# Side-chain swaps in a minibinder against a phage tail assembly protein

The target is a phage tail assembly protein from Enterobacteriaceae, possibly a single domain of it.

Target sequence: MNKENVVTLDKPVVRGEQIIDQVTLMKPTAGTLRGVSLAAVANAEVDALIKVLPRMTAPMLTEQELAALELPDLVALAGKVVGFLSPSSAQ

Starting minibinder: MSERRREFRELIRRMFRRMEDVPGITVQIMFTVHVGFMKEFFKKTGDRELFEEALNALIDFMREQGVSEEELESVIRAHEKRIEELLKENQ

A model of the two together, with the target as the first chain:
């Protein structure tokens, strides 16, 4: 179950001497979405994704780090976020 | 111009292939995420032909991966309003 929510980054995030190459996405709560349009997140709008992902990633990725990701890596994270909001998931 | 379109088409291909590696991602989620990201490109460039080419490339890639015409039609229909709104914003 939790392994399904792990995304391995093609280009790791470097934070000083720390290298983050895997990020676990956590299911959102209402608090996760506070101040962010649910419709914008559900439609994978980039600005909305950058605002919610710090609240949904472990280790936490900052907005600056998320904005610097290569698009394929950001897309992989976005897929998990949108997936959590999809009612058609059999989970 | 031709080089720019080829690079953009390749980016869409990379984004699609990246999502295939993420467990639990459905065709609907793939389409939702890709349309969201293509919207950002369209807003920055204003290039309607590039946006339409990217959408067609996404559909072609899904077809190559064995997504049925019936499922493709369903996915396109589900996103039709969003696509129409996006195209209307840049007329």
């Amino acid at each position: 179950m939790n392994k399904e929510n792990v995304v391995t980054l093609d280009k790791p995030v470097v934070r000083g001497e720390q290298i983050i190459d895997q990020v676990t996405l956590m299911k959102p709560t209402a608090g996760t979405l506070r101040g962010v349009s649910l419709a914008a997140v559900a439609n994978a709008e980039v600005d909305a994704l950058i605002k919610v992902l710090p609240r949904m990633t472990a280790p936490m990725l900052t907005e600056q780090e998320l904005a610097a990701l290569e698009l394929p890596d950001l897309v992989a994270l976005a897929g998990k976020v949108v997936g959590f909001l999809s009612p058609s998931s059999a989970q | 111009m031709s080089e720019r379109r080829r690079e953009f088409r390749e980016l869409i291909r990379r984004m699609f292939r990246r999502m295939e590696d993420v467990p639990g991602i459905t065709v609907q989620i793939m389409f939702t995420v890709h349309v969201g990201f293509m919207k950002e490109f369209f807003k920055k460039t204003g290039d309607r032909e590039l946006f339409e080419e990217a959408l067609n490339a996404l559909i072609d890639f899904m077809r190559e991966q064995g997504v049925s015409e019936e499922e493709l039609e369903s996915v396109i229909r589900a996103h039709e309003k969003r696509i129409e709104e996006l195209l209307k914003e840049n007329q």

Every structure and every statement about binding here comes from computation, and none from experiment.

## Helix 1 and the start of helix 2

The first variant, M15F + R82L, is predicted to bind about as well as the starting design, which remains the running best. In binder helix 1, M15 lies against target L71 and V75. The larger F15 keeps both and reaches target P72, but binder L11 and R14 lose their contacts. In helix 4, binder R82 hydrogen-bonds to the backbone of target N43, whereas L82 has no lasting partner. Gains and losses may cancel, and that hydrogen bond seems dispensable here.

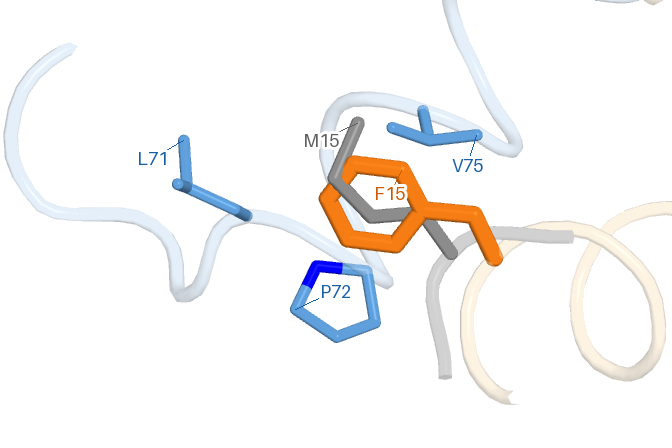
M15F beside target L71, P72 and V75, with the old side chain in gray, the new one in orange and target residues in blue. Only one of the repeated predictions is pictured each time, with dashes for its possible hydrogen bonds; a bond that most other predictions lack is treated as absent in the text.

M19Y + I29E also leaves predicted binding about the same and is set aside. In binder helix 1, Y19 touches target V75 just as M19 does. In helix 2, I29 covers target G79, V82 and G83, a nonpolar surface with little to offer a charge, and E29 keeps only V82. The binder's P23 and I25 lose their contacts, while its R17 gains a salt bridge to target D10, which may offset the losses.

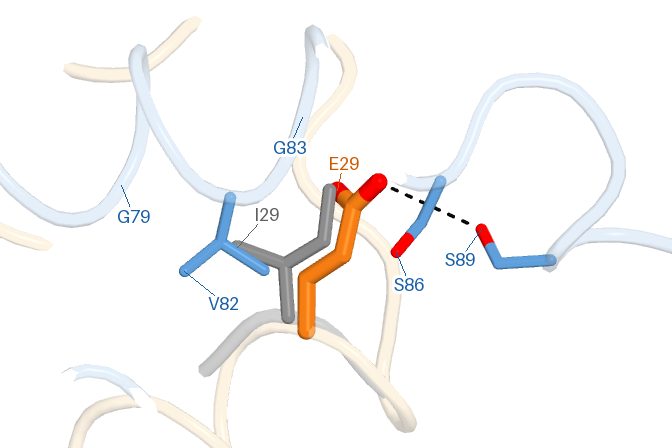
I29E with target G79, V82, G83, S86 and S89.

## The hydrophobic patch and its rim

R14H + M15F + F37R + E40Q is expected to be a much weaker binder and is dropped. The variant cannot be placed reliably on the target, so only the old contacts offer clues. Binder R14, in helix 1, forms a salt bridge with target E70, and binder E40, in helix 2, rests against target V46. Binder F37, also in helix 2, sits among target V46, L49, L71, L74, V75 and A78. Putting a charged arginine into that hydrophobic patch is the likeliest cause, although no swap is isolated.

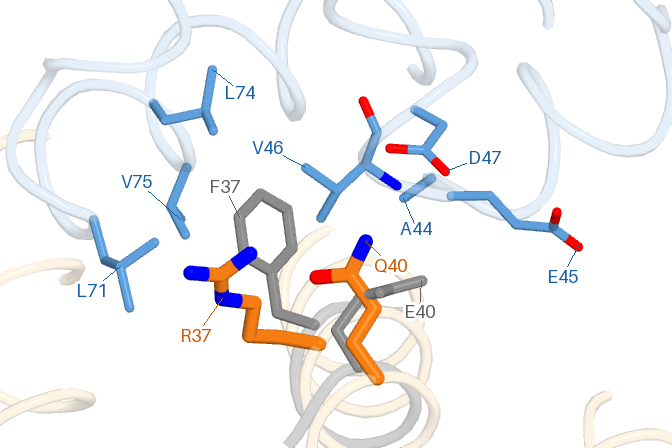
F37R and E40Q, laid onto the earlier design's pose, with target A44, E45, V46, D47, L71, L74 and V75.

R14K + V22A + K39P + E40V scores far below the running best and is discarded, again without a trustworthy model of the complex. K14 preserves the binder's charge near target E70, but A22 shortens a loop side chain that meets target A76 and K80. V40 removes a charge beside target V46. P39 gives up the salt bridge from binder K39 to target E45, and because proline lacks a backbone NH, it may also disrupt helix 2.

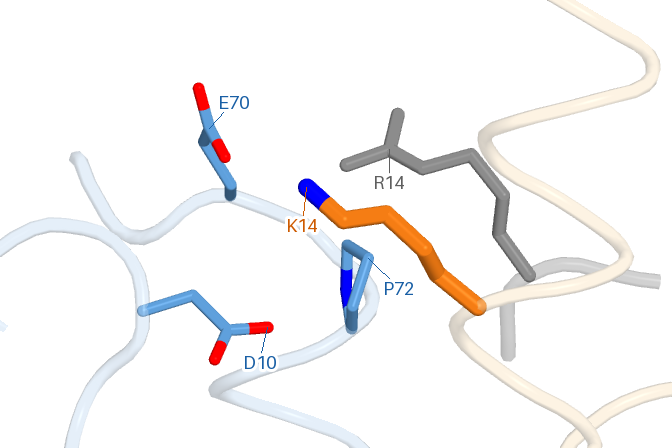
R14K with target D10, E70 and P72.

## The loop and its neighboring helices

L11G + V22Q is predicted to diminish binding, so the starting design stands. Binder L11, in helix 1, touches target L71, and glycine both removes that side chain and tends to loosen a helix. In the loop, glutamine replaces a compact nonpolar group next to target A76 and K80 with a longer polar one. Either could matter, and the variant's placement is too uncertain to decide.

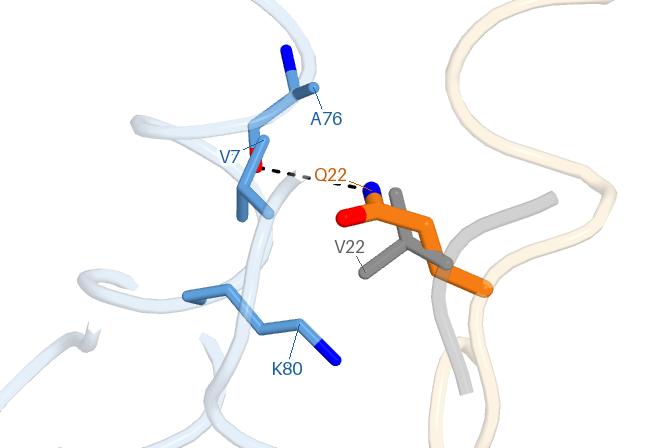
V22Q with target V7, A76 and K80.

P23Y + I29Y + V33F + G36S is predicted to be very harmful and is not kept. In the binder's loop, P23 touches target E4 and makes a backbone hydrogen bond to target K80. Along helix 2, I29 faces target G79, V82 and G83, V33 fits among target A44, V75, A78 and V82, and G36 just brushes target N43 and A44. Every swap adds bulk where the chains are already close. Crowding is a reasonable inference, though no dependable complex emerges to show it.

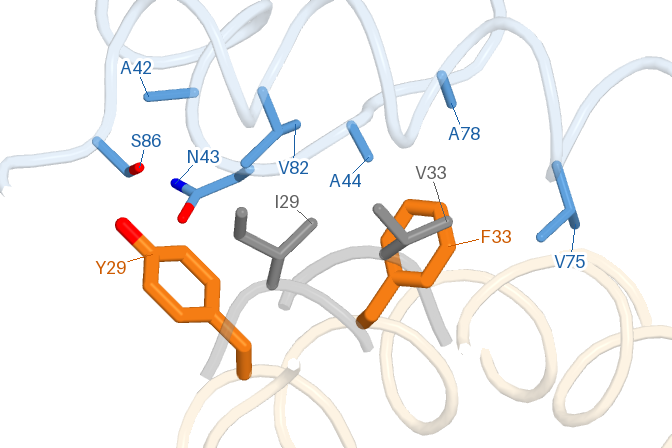
V33F and I29Y with target A42, N43, A44, V75, A78, V82 and S86.

## The acidic site and the end of helix 2

R18K + I29V + E40Y is expected to be a stronger binder and becomes the running best. Like the arginine before it, binder K18 in helix 1 forms salt bridges with target D10 and D73, hydrogen-bonds to the backbone of T8 and lies against P72 and A76. In helix 2, V29 retains target G79, V82 and G83, and Y40 retains target V46. Since the partners are unchanged, they do not explain the gain. A ring may suit the nonpolar V46 better than a carboxylate does, but the credit belongs to the swaps as a group.

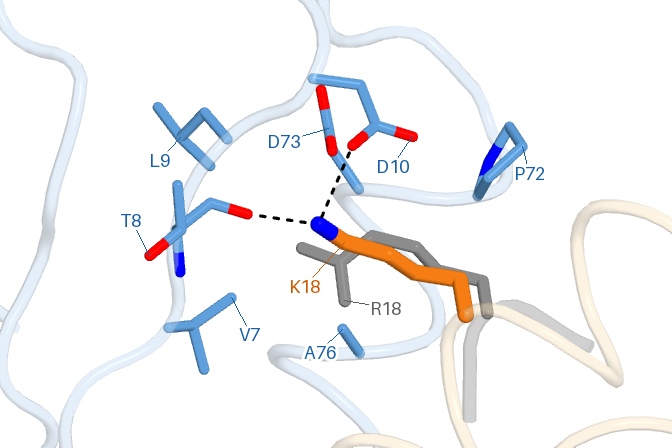
R18K with target V7, T8, L9, D10, P72, D73 and A76.

R13K + T26S + Y40H + F41L scores level with the running best and is not adopted. Binder positions 13, in helix 1, and 26, in the loop, make no persistent contact before or after. In helix 2, H40 still meets target V46 and L41 still meets target L71. Position 40 therefore seems not to need tyrosine specifically, and an aliphatic group appears adequate at 41.

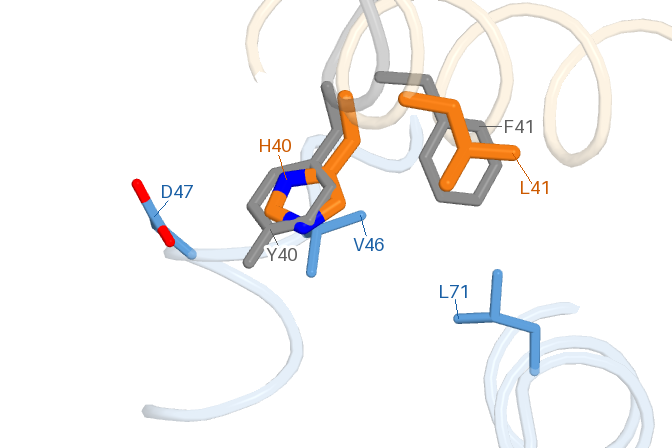
Y40H and F41L with target V46, D47 and L71.

With L11Y + V22Y + Y40K + R82A, predicted binding falls sharply, and the running best is unchanged. No reliable arrangement of the chains is found. The binder's new tyrosines must fit where L11 meets target L71 and P72 and where V22 meets target A76 and K80. K40 brings a charge next to target V46, and A82 cannot supply the side-chain hydrogen bond to target N43. Losing that bond is tolerated in M15F + R82L, so the other swaps are more suspect.

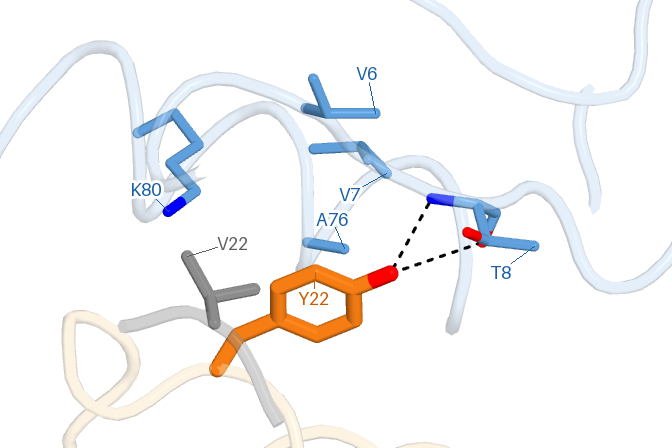
V22Y with target V6, V7, T8, A76 and K80.

## The inner face of helix 2

V29G + F37E is predicted to diminish binding greatly and is rejected. Binder G29 only grazes target V82 and loses G79 and G83. Binder E37 keeps target L74 and V75 but loses V46, L49, L71 and A78. Elsewhere, binder P23 gives up its hydrogen bond to target K80, and binder T32 leaves target V82. The pair strips nonpolar surface from helix 2 and sets a charge against the hydrophobic patch, which probably accounts for the decline.

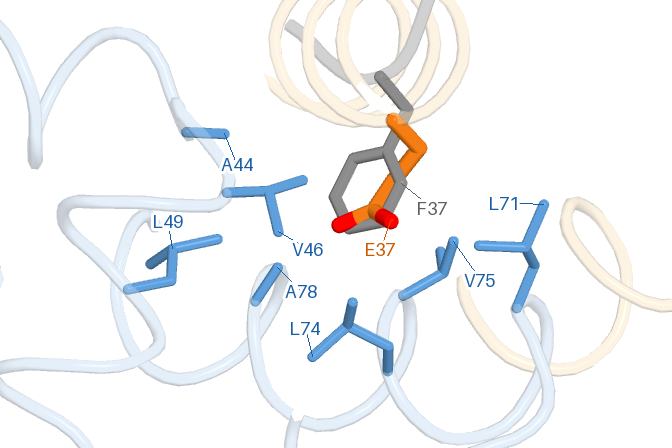
F37E with target A44, V46, L49, L71, L74, V75 and A78.

K18E + F37Y + Y40F + F41W likewise scores far below the running best and is dropped. Its binding mode is unresolved, but binder E18 would face target D10 and D73 with a like charge, turning attraction into repulsion. Binder Y37 adds a hydroxyl in the hydrophobic patch, F40 removes one beside target V46, and W41 adds bulk beside target L71. The charge reversal is a strong suspect, though the other swaps cannot be cleared.

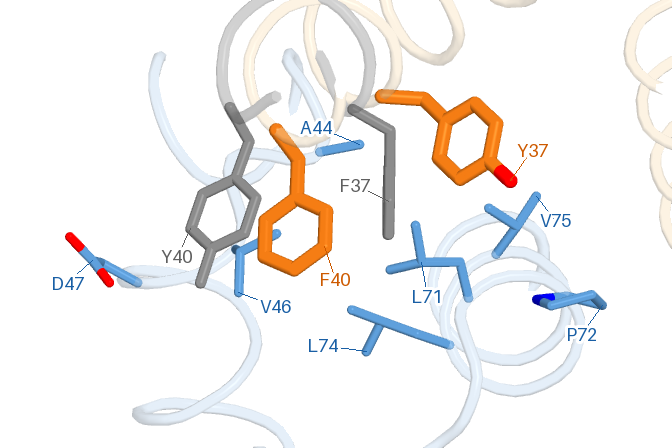
F37Y and Y40F with target A44, V46, D47, L71, P72, L74 and V75.

## The end of helix 1 and the supporting framework

M19L + D21S is predicted to boost binding, and both swaps enter the running best. In binder helix 1, L19 touches target V75 as M19 does, while position 21 has no stable partner with either side chain. Leucine is less flexible than methionine and may present a better-formed nonpolar surface, but the contacts do not reveal which swap helps.

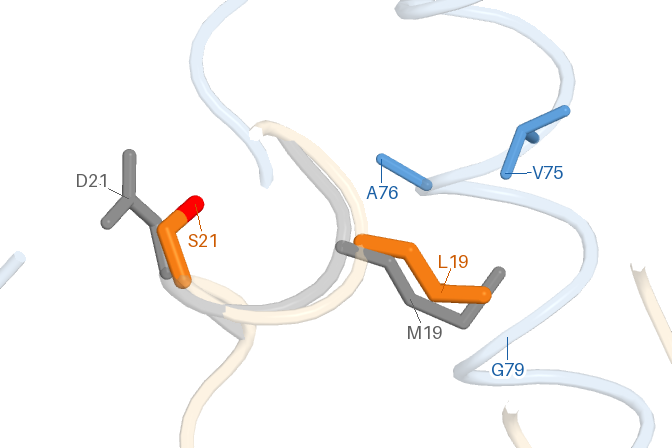
M19L and D21S with target V75, A76 and G79.

V35L + F42L + I76L + K81G scores above that design and replaces it as the running best. Binder positions 35 and 42 lie in helix 2, and 76 and 81 in helix 4. None engages the target steadily before or after, so the contacts leave the result unexplained. An adjustment in how the binder's helices fit together is one possibility.

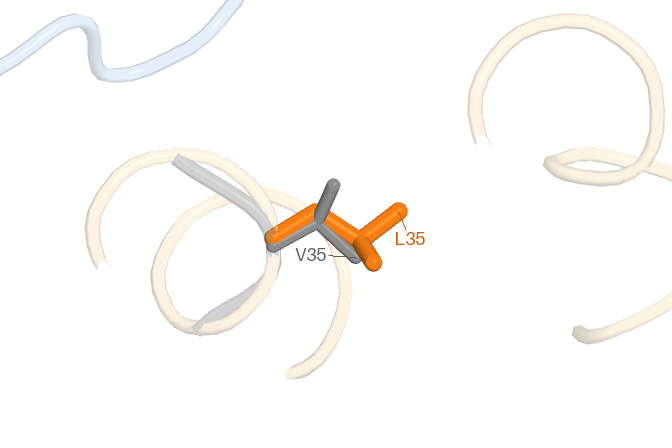
V35L, with no target residue close enough to be drawn.

L86I + K88R is predicted to be helpful and is carried forward. Both swaps are conservative, exchanging one hydrophobic and one basic side chain for another of its kind in binder helix 4. Neither position has a lasting contact with the target, so any benefit is presumably indirect.

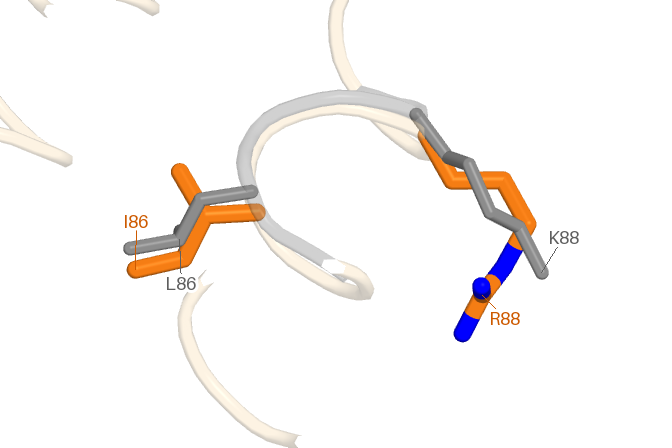
L86I and K88R, with no target residue close enough to be drawn.

## Around target N43 and V82

V29A + G36T is expected to be a much weaker binder and is not retained. Both swaps lie in binder helix 2. A29 keeps target V82 but loses G79. Where G36 merely skims target N43, A44 and V46, T36 hydrogen-bonds to the N43 backbone and touches E45. Binder V33, meanwhile, loses target A44 and V82 while gaining V75, and binder F37 loses target L49. Shrinking one position and enlarging another may tilt the helix, at a cost that new hydrogen bonds do not repay.

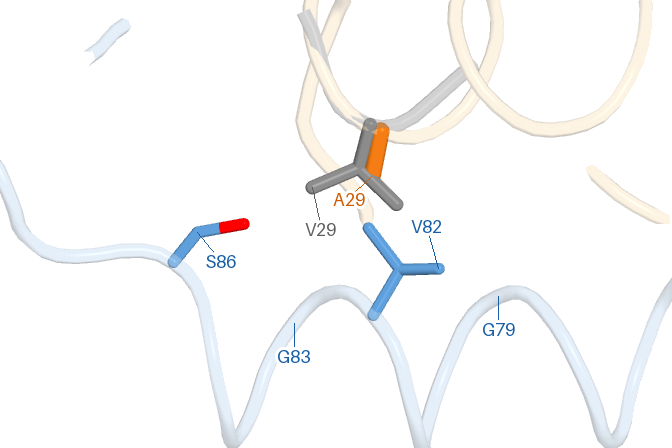
V29A with target G79, V82, G83 and S86.

H79R + E80K makes little difference to predicted binding, and the running best stays. Neither of these binder helix 4 positions holds a target contact, before or after. Nearby, binder R82 trades its hydrogen bond to target N43 for a salt bridge with target E45, apparently an even exchange.

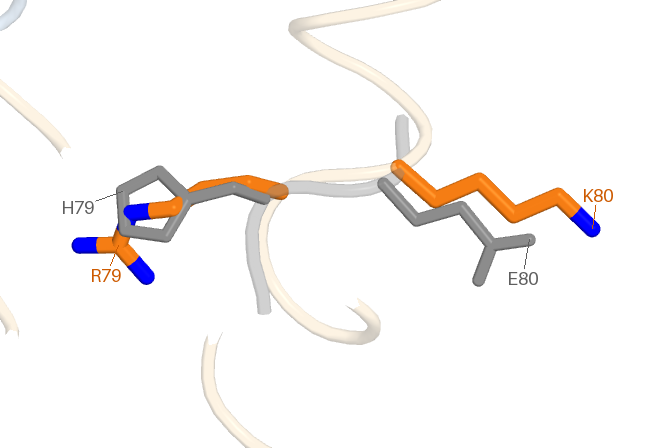
H79R and E80K, with no target residue close enough to be drawn.

I25L + T32I is predicted to be harmless but brings no gain, so it is left out. In the binder's loop, L25 keeps target G79, and in helix 2, I32 keeps target N43 and V82. Binder R14 regains target E70 and P72, V29 shifts from target G79 to G83, and V33 loses target A44. Position 32 borders both polar and nonpolar groups, which may be why either side chain serves.

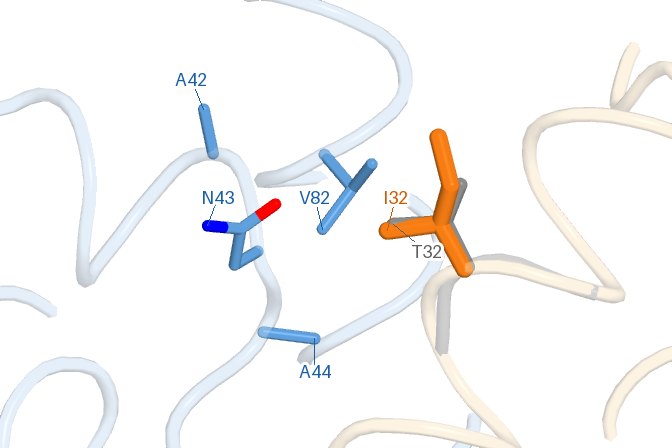
T32I with target A42, N43, A44 and V82.

## What this target wants from a binder

The best design overall carries R18K + M19L + D21S + I29V + V35L + E40Y + F42L + I76L + K81G + L86I + K88R. It is expected to be a much stronger binder than the start, and its interface is modelled with confidence.

Final sequence: MSERRREFRELIRRMFRKLESVPGITVQVMFTVHLGFMKYFLKKTGDRELFEEALNALIDFMREQGVSEEELESVLRAHEGRIEEILRENQ

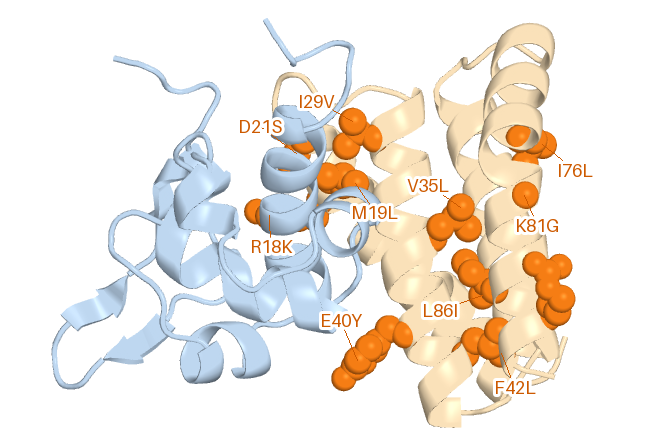
The whole final complex, with the target in pale blue, the binder in pale orange and side chains that differ from the start as orange spheres.

Because the swaps always come in groups, preferences at single positions are inferences. The predictions favor a hydrophobic center, with binder F37 in the patch formed by target V46, L49, L71, L74, V75 and A78. Binder L11, M15, L19 and F41 add nonpolar cover around target L71 and V75, with some latitude at 15, 19 and 41. An uncharged ring, tyrosine or histidine, suits binder position 40 beside target V46.

Where the chains approach closely, the predictions favor compact side chains: valine at binder 22 and 33, valine or isoleucine at 29, and glycine at 36. At the edge, they favor a positive charge at binder 18 facing target D10 and D73. Binder K39 keeps its salt bridge to target E45, while the R82 hydrogen bond to target N43 looks replaceable. Swaps away from the interface, in helices 2 and 4, can also improve predicted binding.

The changes to avoid are those found in variants predicted to bind much more weakly: charged or polar groups at binder 37, an acid at 18, proline within helix 2, added bulk at 22, 33 or 36, and either an aromatic ring or a very small residue at 29.